# Building a Binder Against a Site of Grease and Charge

The target is a DUF5615 domain-containing protein from Terriglobia, and the binder is a 72-residue minibinder. The site poses a mixed chemical problem. A target helix offers greasy Pro63, Phe66, Leu70 and Met71, but Asp68 sits among them and Arg74 lies just beyond. Alongside runs a strand with Ile111 between the positive charges of Arg110 and Lys113. A good binder has to cover the grease without leaving those charges unanswered. Structures and outcomes alike are computed, by a model that judges predicted interfaces; nothing here was measured.

Target sequence: MIRFLADANFNFSIVKGCRHREPAMDFLSANEAGLDGIPDPDVLAIASDENRILVTHGIKTMPQHFGDFLMTVRSCPGVFLVSQDEAIAVVVDELVLIWAASDAQEWENRIVKLPRL

Starting binder sequence: QSEEEEEEEEEDEKEQLKPMDELVEKVEERIKNNGEDGERIESLLQFLFDLYTIFGGDPEEFEKKVEKILKQ

This is the structural model for those sequences.
């Protein structure tokens, strides 16, 4: 099953919406885990160590960090980029669909902007 | 209005690609240098494709870059 990590700045209403729709979904929030103030490359490494896809609003900055990470590791779970401006319900719908209809391996080493629809 | 600026034209997408030029070059150099196996090369090429998809790059230019990288 896919597991997610939301970075500390990620809209928590999206996390709550996903948990409401699918209580079985393992969606960790960096804020709840006490990972506030940790630099983005370190959050990415933590997500990778825990086999979680990182979900972030850092569209302009995370691609650099992810590319650097890929040059040093063999494999990582992937990154989903979400604009701050996306409607919460749209993002929740897509994350739930991905969780229910795909496997974690499909996203390995991928960086993807949501929504894709 | 930041939403209107984000919805503006191909120019905004190309502006976002400019910060990625150094990243793309770094990835290309890593692919060209010895020491990378085929699996890593495929992962890095997929990453380049993902970047082009995210930032609205031209698929033909991407295909030309890949051919140039692999052909040497």
């Amino acid at each position: 099953m896919i597991r997610f990590l939301a970075d500390a700045n990620f809209n928590f209403s999206i996390v709550k919406g996903c948990r409401h729709r699918e209580p079985a979904m393992d969606f960790l929030s960096a804020n709840e885990a006490g990972l506030d103030g940790i630099p983005d490359p370190d959050v990415l490494a933590i997500a990778s160590d825990e086999n979680r896809i990182l979900v972030t609003h850092g569209i302009k900055t995370m691609p650099q960090h992810f590319g650097d990470f890929l040059m040093t590791v063999r494999s990582c779970p992937g990154v989903f980029l979400v604009s701050q401006d996306e409607a919460i319900a749209v993002v929740v719908d897509e994350l739930v669909l991905i969780w229910a209809a795909s496997d974690a391996q499909e996203w390995e080493n991928r960086i993807v902007k949501l929504p894709r629809l | 209005q930041s939403e209107e600026e984000e919805e503006e034209e191909e120019e905004d997408e190309k502006e976002q690609l400019k910060p990625m030029d150094e990243l793309v070059e770094k990835v290309e150099e890593r692919i060209k240098n010895n020491g990378e196996d085929g699996e890593r090369i495929e992962s890095l090429l997929q990453f380049l494709f993902d970047l082009y998809t995210i930032f609205g790059g031209d698929p033909e230019e991407f295909e030309k870059k890949v051919e140039k990288i692999l052909k040497q």

Each candidate changes the best design so far, the incumbent, which at first is the starting binder.

1. Q: What happens to binding in the variant with tryptophan in place of Glu3, glutamine in place of Asp37 and serine in place of Asp50?
A: It likely goes down, by a large margin, so the starting binder remains the incumbent. Glu3, on helix 1, has no steady contact. Asp37, in the loop before helix 2, pairs with the target's Arg74, while Asp50, on helix 2, pairs with Arg110 and hydrogen-bonds to the backbone of Ile111. The model finds no reliable placement for the variant, so its new contacts can't be read. Losing two negative charges that face arginines may be part of the reason.

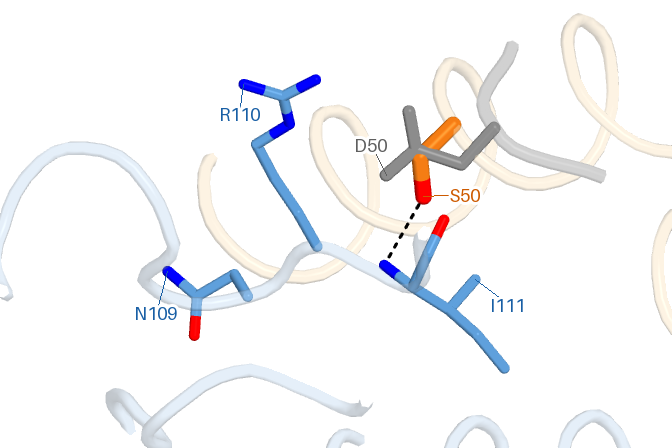
Serine in place of the binder's Asp50, near the target's Asn109, Arg110 and Ile111, with the old side chain gray, the new one orange and the target's residues blue. These views use one predicted model apiece and draw its polar contacts as dashes; the discussion ignores those that don't recur across predictions.

2. Q: Are asparagine in place of Glu3, tryptophan in place of Arg40 and glutamine in place of Asp50 deleterious to binding of the target?
A: Yes, the model expects them to be deleterious together, and the incumbent stays. Position 3 touches nothing before or after. On helix 2, Arg40 hydrogen-bonds to the backbone of the target's Leu70 and Val73, close to the like charge of Arg74; Trp40 keeps the Leu70 bond and lies against Met71 and Arg74. Gln50 still reaches Ile111's backbone but, being neutral, gives up the salt bridge to Arg110. That loss may outweigh the new aromatic contact, though the replacements weren't separated.

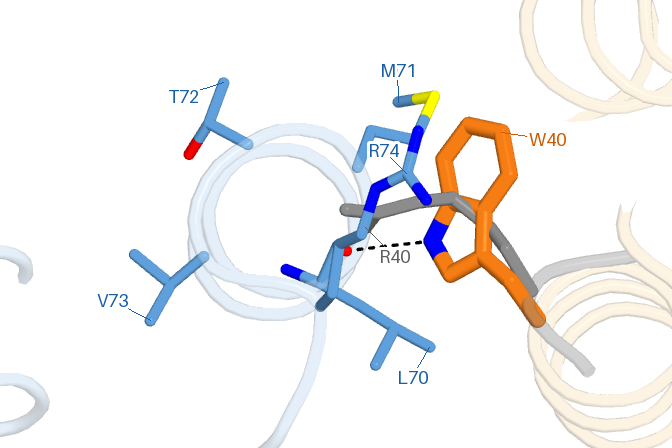
Tryptophan in place of the binder's Arg40, beside the target's Leu70, Met71, Thr72, Val73 and Arg74.

3. Q: Good or bad for binding: arginine in place of Ser2, glutamic acid in place of Gln16 and tyrosine in place of Phe55?
A: Neither good nor bad, by prediction, and the incumbent stays. Positions 2 and 16, both on helix 1, have little or no contact in either version. At the end of helix 2, Phe55 covers the target's Ile59 and Pro63; Tyr55 instead hydrogen-bonds to Ile59's backbone. One plausible reading is that the polar contact makes up for the lost greasy one.

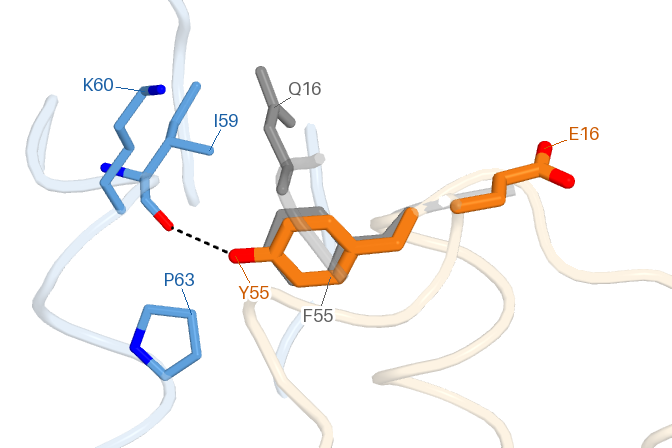
Tyrosine in place of the binder's Phe55 and glutamic acid in place of Gln16, near the target's Ile59, Lys60 and Pro63.

4. Q: What are phenylalanine in place of Pro19 and threonine in place of Leu23 likely to do to binding?
A: Likely enhance it, and this candidate becomes the incumbent. Both positions are on helix 1. Pro19 only grazes the target's Gln64, whereas Phe19 covers both Pro63 and Gln64. Leu23 gives up its contact with Gln64, and Thr23 finds no steady one. Elsewhere, Asp12 gains a salt bridge to Lys60, while Lys26 loses its pairing with Asp68. The broad aromatic ring at 19 may account for the gain, but the pair was only tried together.

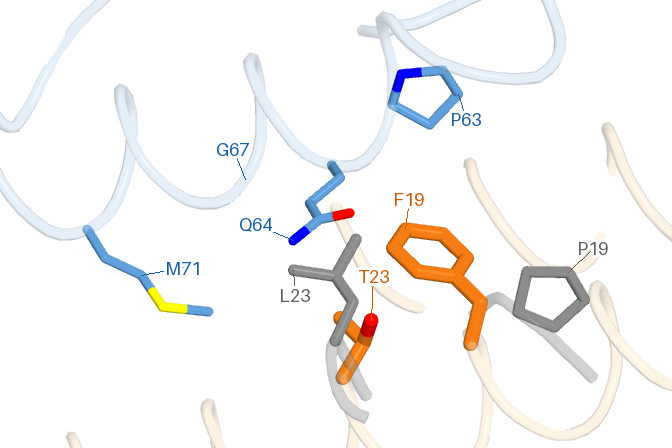
Phenylalanine in place of the binder's Pro19 and threonine in place of Leu23, near the target's Pro63, Gln64, Gly67 and Met71.

5. Q: What happens to binding in the variant with valine in place of Asp50?
A: It likely goes down, and far down, so the incumbent stays. This replacement stands alone. Asp50 touches the target's Arg110 and Ile111, with a salt bridge to the first and a hydrogen bond to the second's backbone. Val50 keeps only the contact with Ile111. A greasy side chain can't answer Arg110's charge, which probably explains much of the drop; Asp37's salt bridge to Arg74 also disappears.

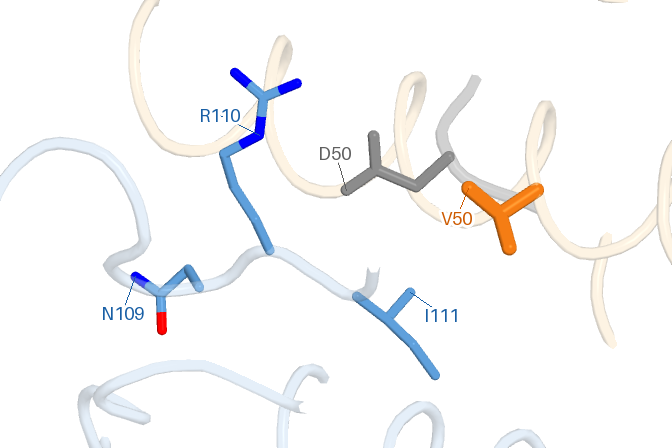
Valine in place of the binder's Asp50, near the target's Asn109, Arg110 and Ile111.

6. Q: Are asparagine in place of Asp12, phenylalanine in place of Arg40 and isoleucine in place of Val66 deleterious to binding of the target?
A: No, the trio is predicted to be advantageous, and it is carried forward as the incumbent. Asn12 swaps a salt bridge with the target's Lys60 for a hydrogen bond, and position 66, on helix 3, touches nothing either way. Arg40 hydrogen-bonds to the backbone of Leu70 and Met71 but sits near Arg74's like charge. Phe40 drops those bonds and lies against Met71 and Arg74. Removing the clash of positive charges may help, though no single replacement can be credited.

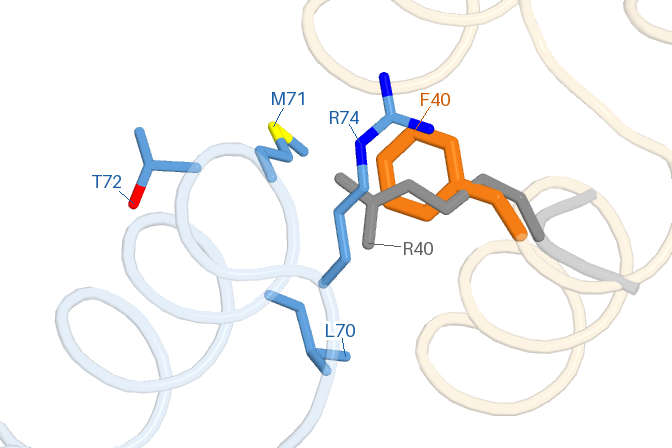
Phenylalanine in place of the binder's Arg40, near the target's Leu70, Met71, Thr72 and Arg74.

7. Q: Good or bad for binding: proline in place of Phe40?
A: Bad, and severely so in the model; the incumbent stays. Phe40 rests on the target's Met71 and Arg74, while Pro40 has only a marginal touch on Arg74. Proline also fits poorly within a helix, so the damage may come from a disturbed helix 2 as well as the missing ring.

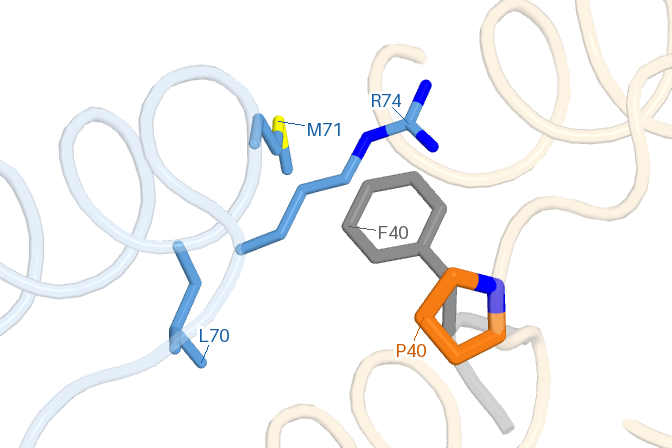
Proline in place of the binder's Phe40, near the target's Leu70, Met71 and Arg74.

8. Q: What's tyrosine in place of Phe47 likely to do to binding?
A: Likely enhance it, and the variant becomes the incumbent. Phe47, on helix 2, sits against the target's Phe66, Gly67, Leu70 and Ile111. Tyr47 keeps all four contacts and adds a hydrogen bond to Pro63's backbone. The ring stays and a polar group finds a partner, which probably matters more than the salt bridge lost between Glu36 and Arg74.

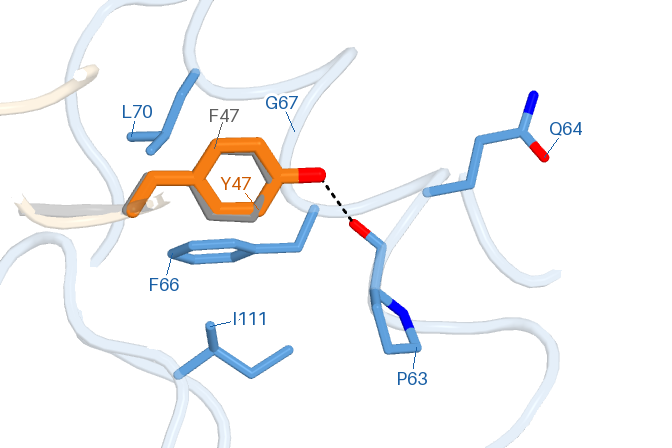
Tyrosine in place of the binder's Phe47, near the target's Pro63, Gln64, Phe66, Gly67, Leu70 and Ile111.

9. Q: What happens to binding in the variant with threonine in place of Asn33, tyrosine in place of Phe40 and isoleucine in place of Ser43?
A: It likely goes up, making this the incumbent. Position 33, near the end of helix 1, has no steady contact in either version. Tyr40 keeps Phe40's contacts with the target's Met71 and Arg74 and adds a hydrogen bond to Met71's backbone. Ser43 touches Asn109 alone; Ile43 also reaches Leu70. Extra polar and greasy contacts both look helpful, but their shares can't be told apart.

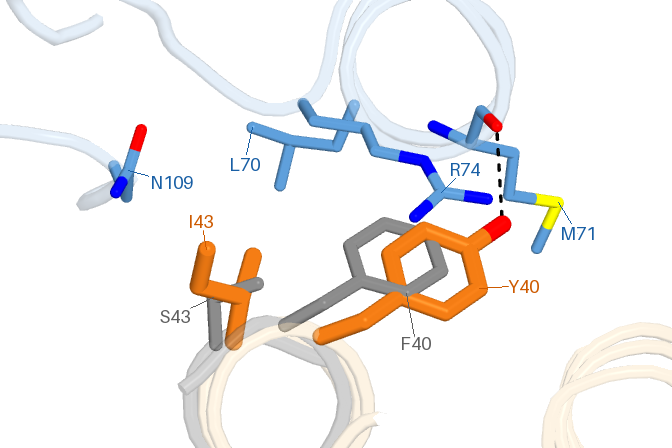
Tyrosine in place of the binder's Phe40 and isoleucine in place of Ser43, near the target's Leu70, Met71, Arg74 and Asn109.

10. Q: Are leucine in place of Glu36, phenylalanine in place of Tyr40 and leucine in place of Gly57 deleterious to binding of the target?
A: Yes, deleterious by prediction, and the incumbent stays. Positions 36 and 57 are in loops and make no steady contact before or after. Phe40 still lies on the target's Met71 and Arg74 but lacks Tyr40's hydrogen bond to Met71's backbone. That loss is a plausible cause, though two new exposed leucines may contribute.

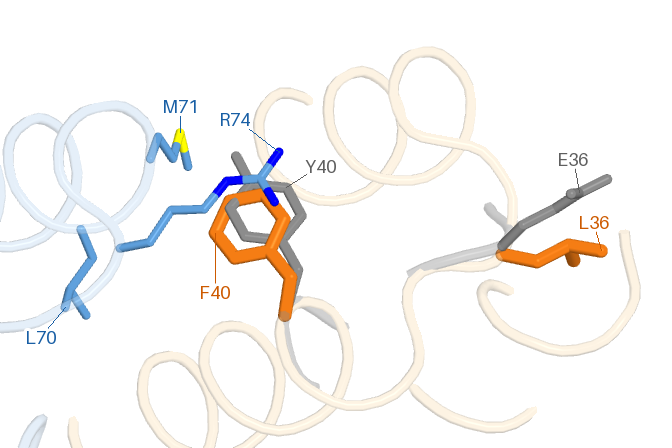
Phenylalanine in place of the binder's Tyr40 and leucine in place of Glu36, near the target's Leu70, Met71 and Arg74.

11. Q: Good or bad for binding: arginine in place of Lys26?
A: Neither good nor bad, the model suggests, so the incumbent stays. On helix 1, Lys26 pairs with the target's Asp68 and lies along Met71. Arg26 does both as well, presumably because it carries the same positive charge on a similarly long side chain.

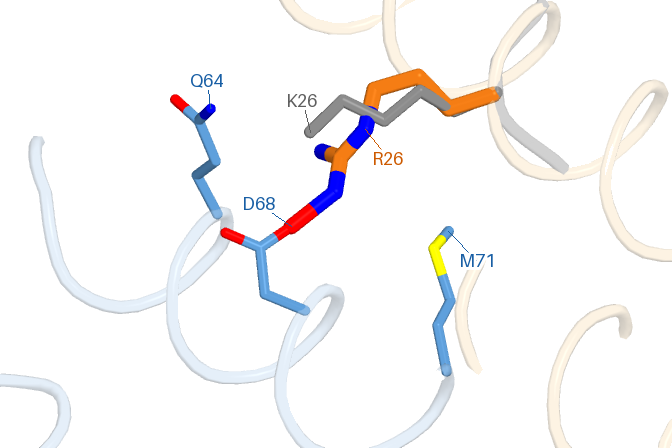
Arginine in place of the binder's Lys26, near the target's Gln64, Asp68 and Met71.

12. Q: What are leucine in place of Ser2, glutamic acid in place of Asn12 and arginine in place of Lys26 likely to do to binding?
A: Likely nothing, and the incumbent stays. Position 2 is clear of the target, and residue 12 only skims Lys60 whether it is Asn or Glu. Arg26 again keeps the contacts with Asp68 and Met71. With so little altered at the interface, a flat result is unsurprising.

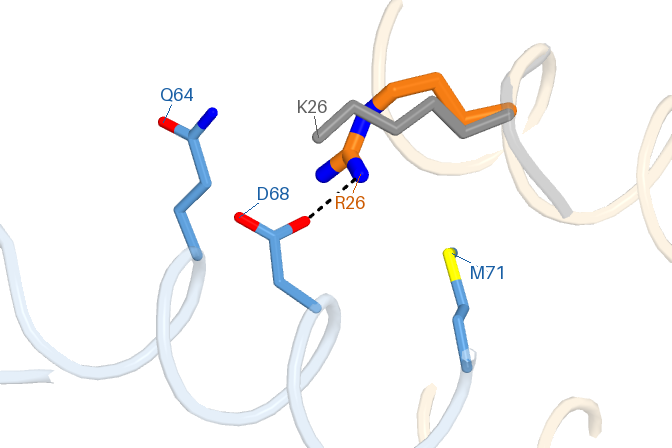
Arginine in place of the binder's Lys26, shown with the target's Gln64, Asp68 and Met71.

13. Q: What happens to binding in the variant with serine in place of Phe55?
A: It likely goes down, and the incumbent stays. Phe55 covers the target's Ile59 and Pro63, and Ser55 makes no steady contact. Serine is probably too small and polar to replace that greasy cover.

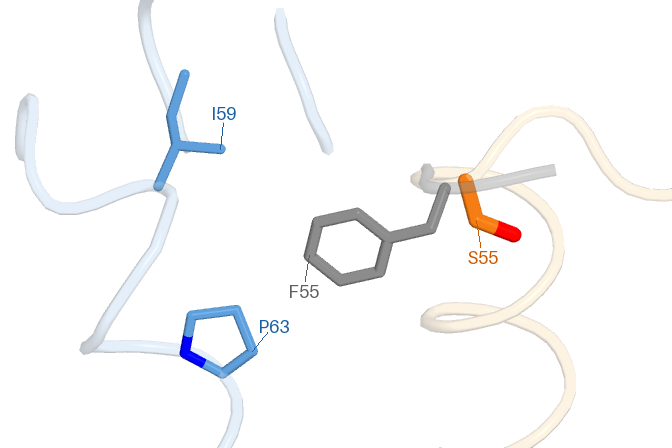
Serine in place of the binder's Phe55, near the target's Ile59 and Pro63.

14. Q: Are phenylalanine in place of Tyr40 and serine in place of Phe55 deleterious to binding of the target?
A: Yes, strongly deleterious in the model; the incumbent stays. Ser55 again leaves Ile59 and Pro63 uncovered. Phe40 touches the target's Leu70, Met71 and Arg74 but loses the hydrogen bond to Met71's backbone. The drop is larger than with Ser55 alone, which suggests that Tyr40's hydroxyl is worth something here.

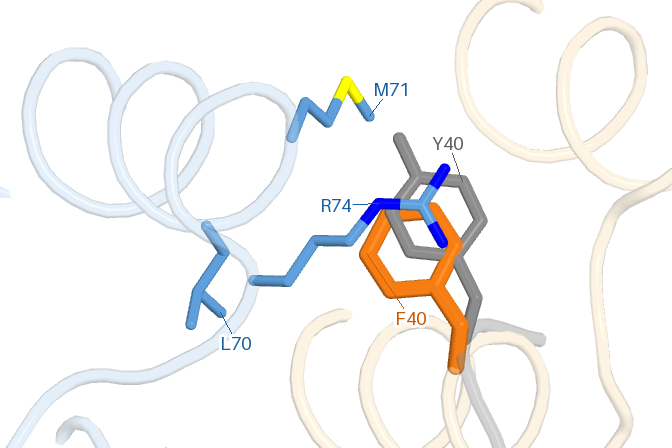
Phenylalanine in place of the binder's Tyr40, near the target's Leu70, Met71 and Arg74.

15. Q: Good or bad for binding: lysine in place of Arg30, histidine in place of Tyr40 and glutamic acid in place of Asp50?
A: Bad, by a wide predicted margin, and the incumbent stays. Lys30, on helix 1, keeps its predecessor's contacts with the target's Met71. His40 still touches Met71 and Arg74, but its hydrogen bond moves to Leu70's backbone. Glu50 keeps Asp50's salt bridge to Arg110 and its contacts with Ile111. Asn34's hydrogen bond to Arg74 is lost, yet the contacts don't really explain so large a fall.

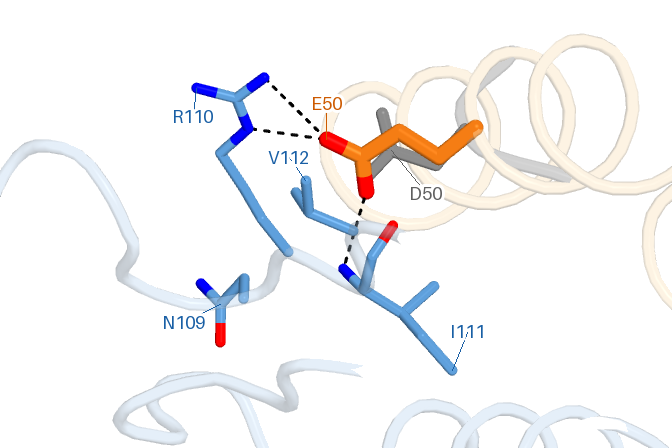
Glutamic acid in place of the binder's Asp50, near the target's Asn109, Arg110, Ile111 and Val112.

16. Q: What are glutamic acid in place of Asn12 and arginine in place of Lys26 likely to do to binding?
A: Likely nothing, so the incumbent stays. Glu12 has the same faint touch on the target's Lys60 as Asn12, and Arg26 holds Asp68 and Met71 just as Lys26 does. The unchanged contacts fit the unchanged prediction.

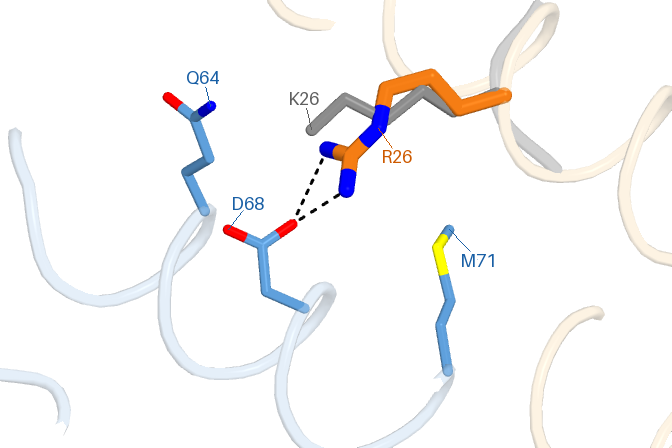
Arginine in place of the binder's Lys26, alongside the target's Gln64, Asp68 and Met71.

17. Q: What happens to binding in the variant with alanine in place of Arg30?
A: It likely stays put, and so does the incumbent. Arg30 hydrogen-bonds to the backbone of the target's Met71 and lies against it, but sits near Arg74's like charge. Ala30 keeps only the contact with Met71. Relief from the repulsion may offset the lost bond.

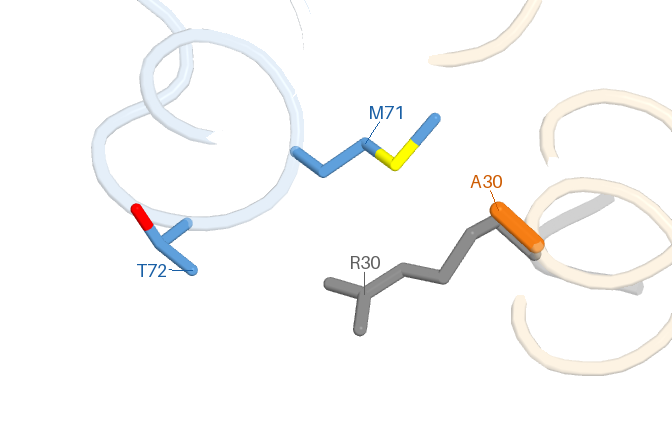
Alanine in place of the binder's Arg30, near the target's Met71 and Thr72.

18. Q: Is leucine in place of Ile43 deleterious to binding of the target?
A: No, it is neutral by prediction, and the incumbent stays. Ile43 touches the target's Leu70 and Asn109; Leu43 does too, and adds Arg74. The two side chains are alike in size and greasiness, which probably explains the tie.

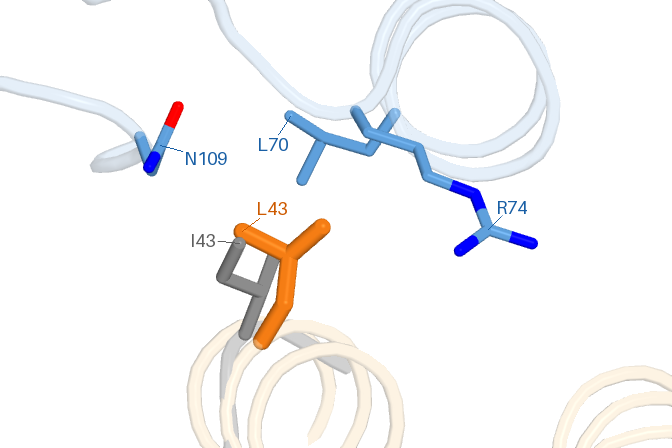
Leucine in place of the binder's Ile43, near the target's Leu70, Arg74 and Asn109.

The best design overall is candidate 9, predicted to bind far better than the starting binder.

Final binder sequence: QSEEEEEEEEENEKEQLKFMDETVEKVEERIKTNGEDGEYIEILLQYLFDLYTIFGGDPEEFEKKIEKILKQ

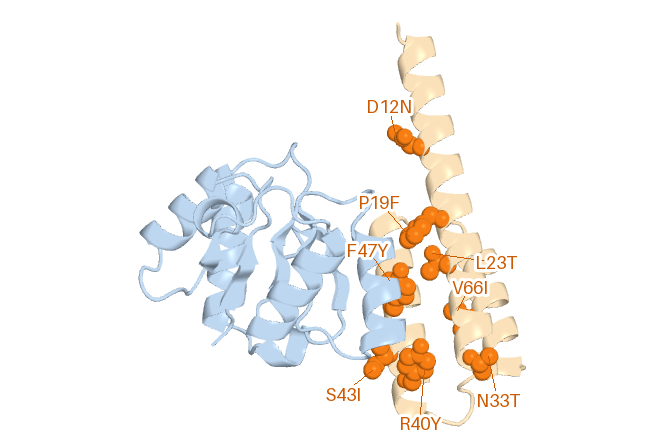
The whole final complex, with the target pale blue, the binder pale orange and the side chains that differ from the start as orange spheres.

What does this target want from a binder? The predictions favor helix 2 as the main contact surface, with helix 1 supporting it. Position 40 wants an aromatic side chain over the target's Met71 and Arg74, preferably tyrosine; proline is the clearest thing to avoid there. Position 47 also suits tyrosine, which covers Phe66 and Leu70 while bonding to Pro63's backbone. Position 50 wants aspartic acid facing Arg110: valine alone is very costly, and every other replacement there came in a losing combination, even glutamic acid, which keeps the charge. Position 55 needs an aromatic ring over Ile59 and Pro63, not serine. Position 43 accepts isoleucine or leucine, and position 26 a long positive side chain for Asp68. Phenylalanine at 19 looks useful over Pro63, though it was never tested apart from Thr23. Arg30 appears dispensable. The broad lesson is to cover the grease with rings, give polar groups a partner, and meet the target's arginines with negative charge rather than more positive.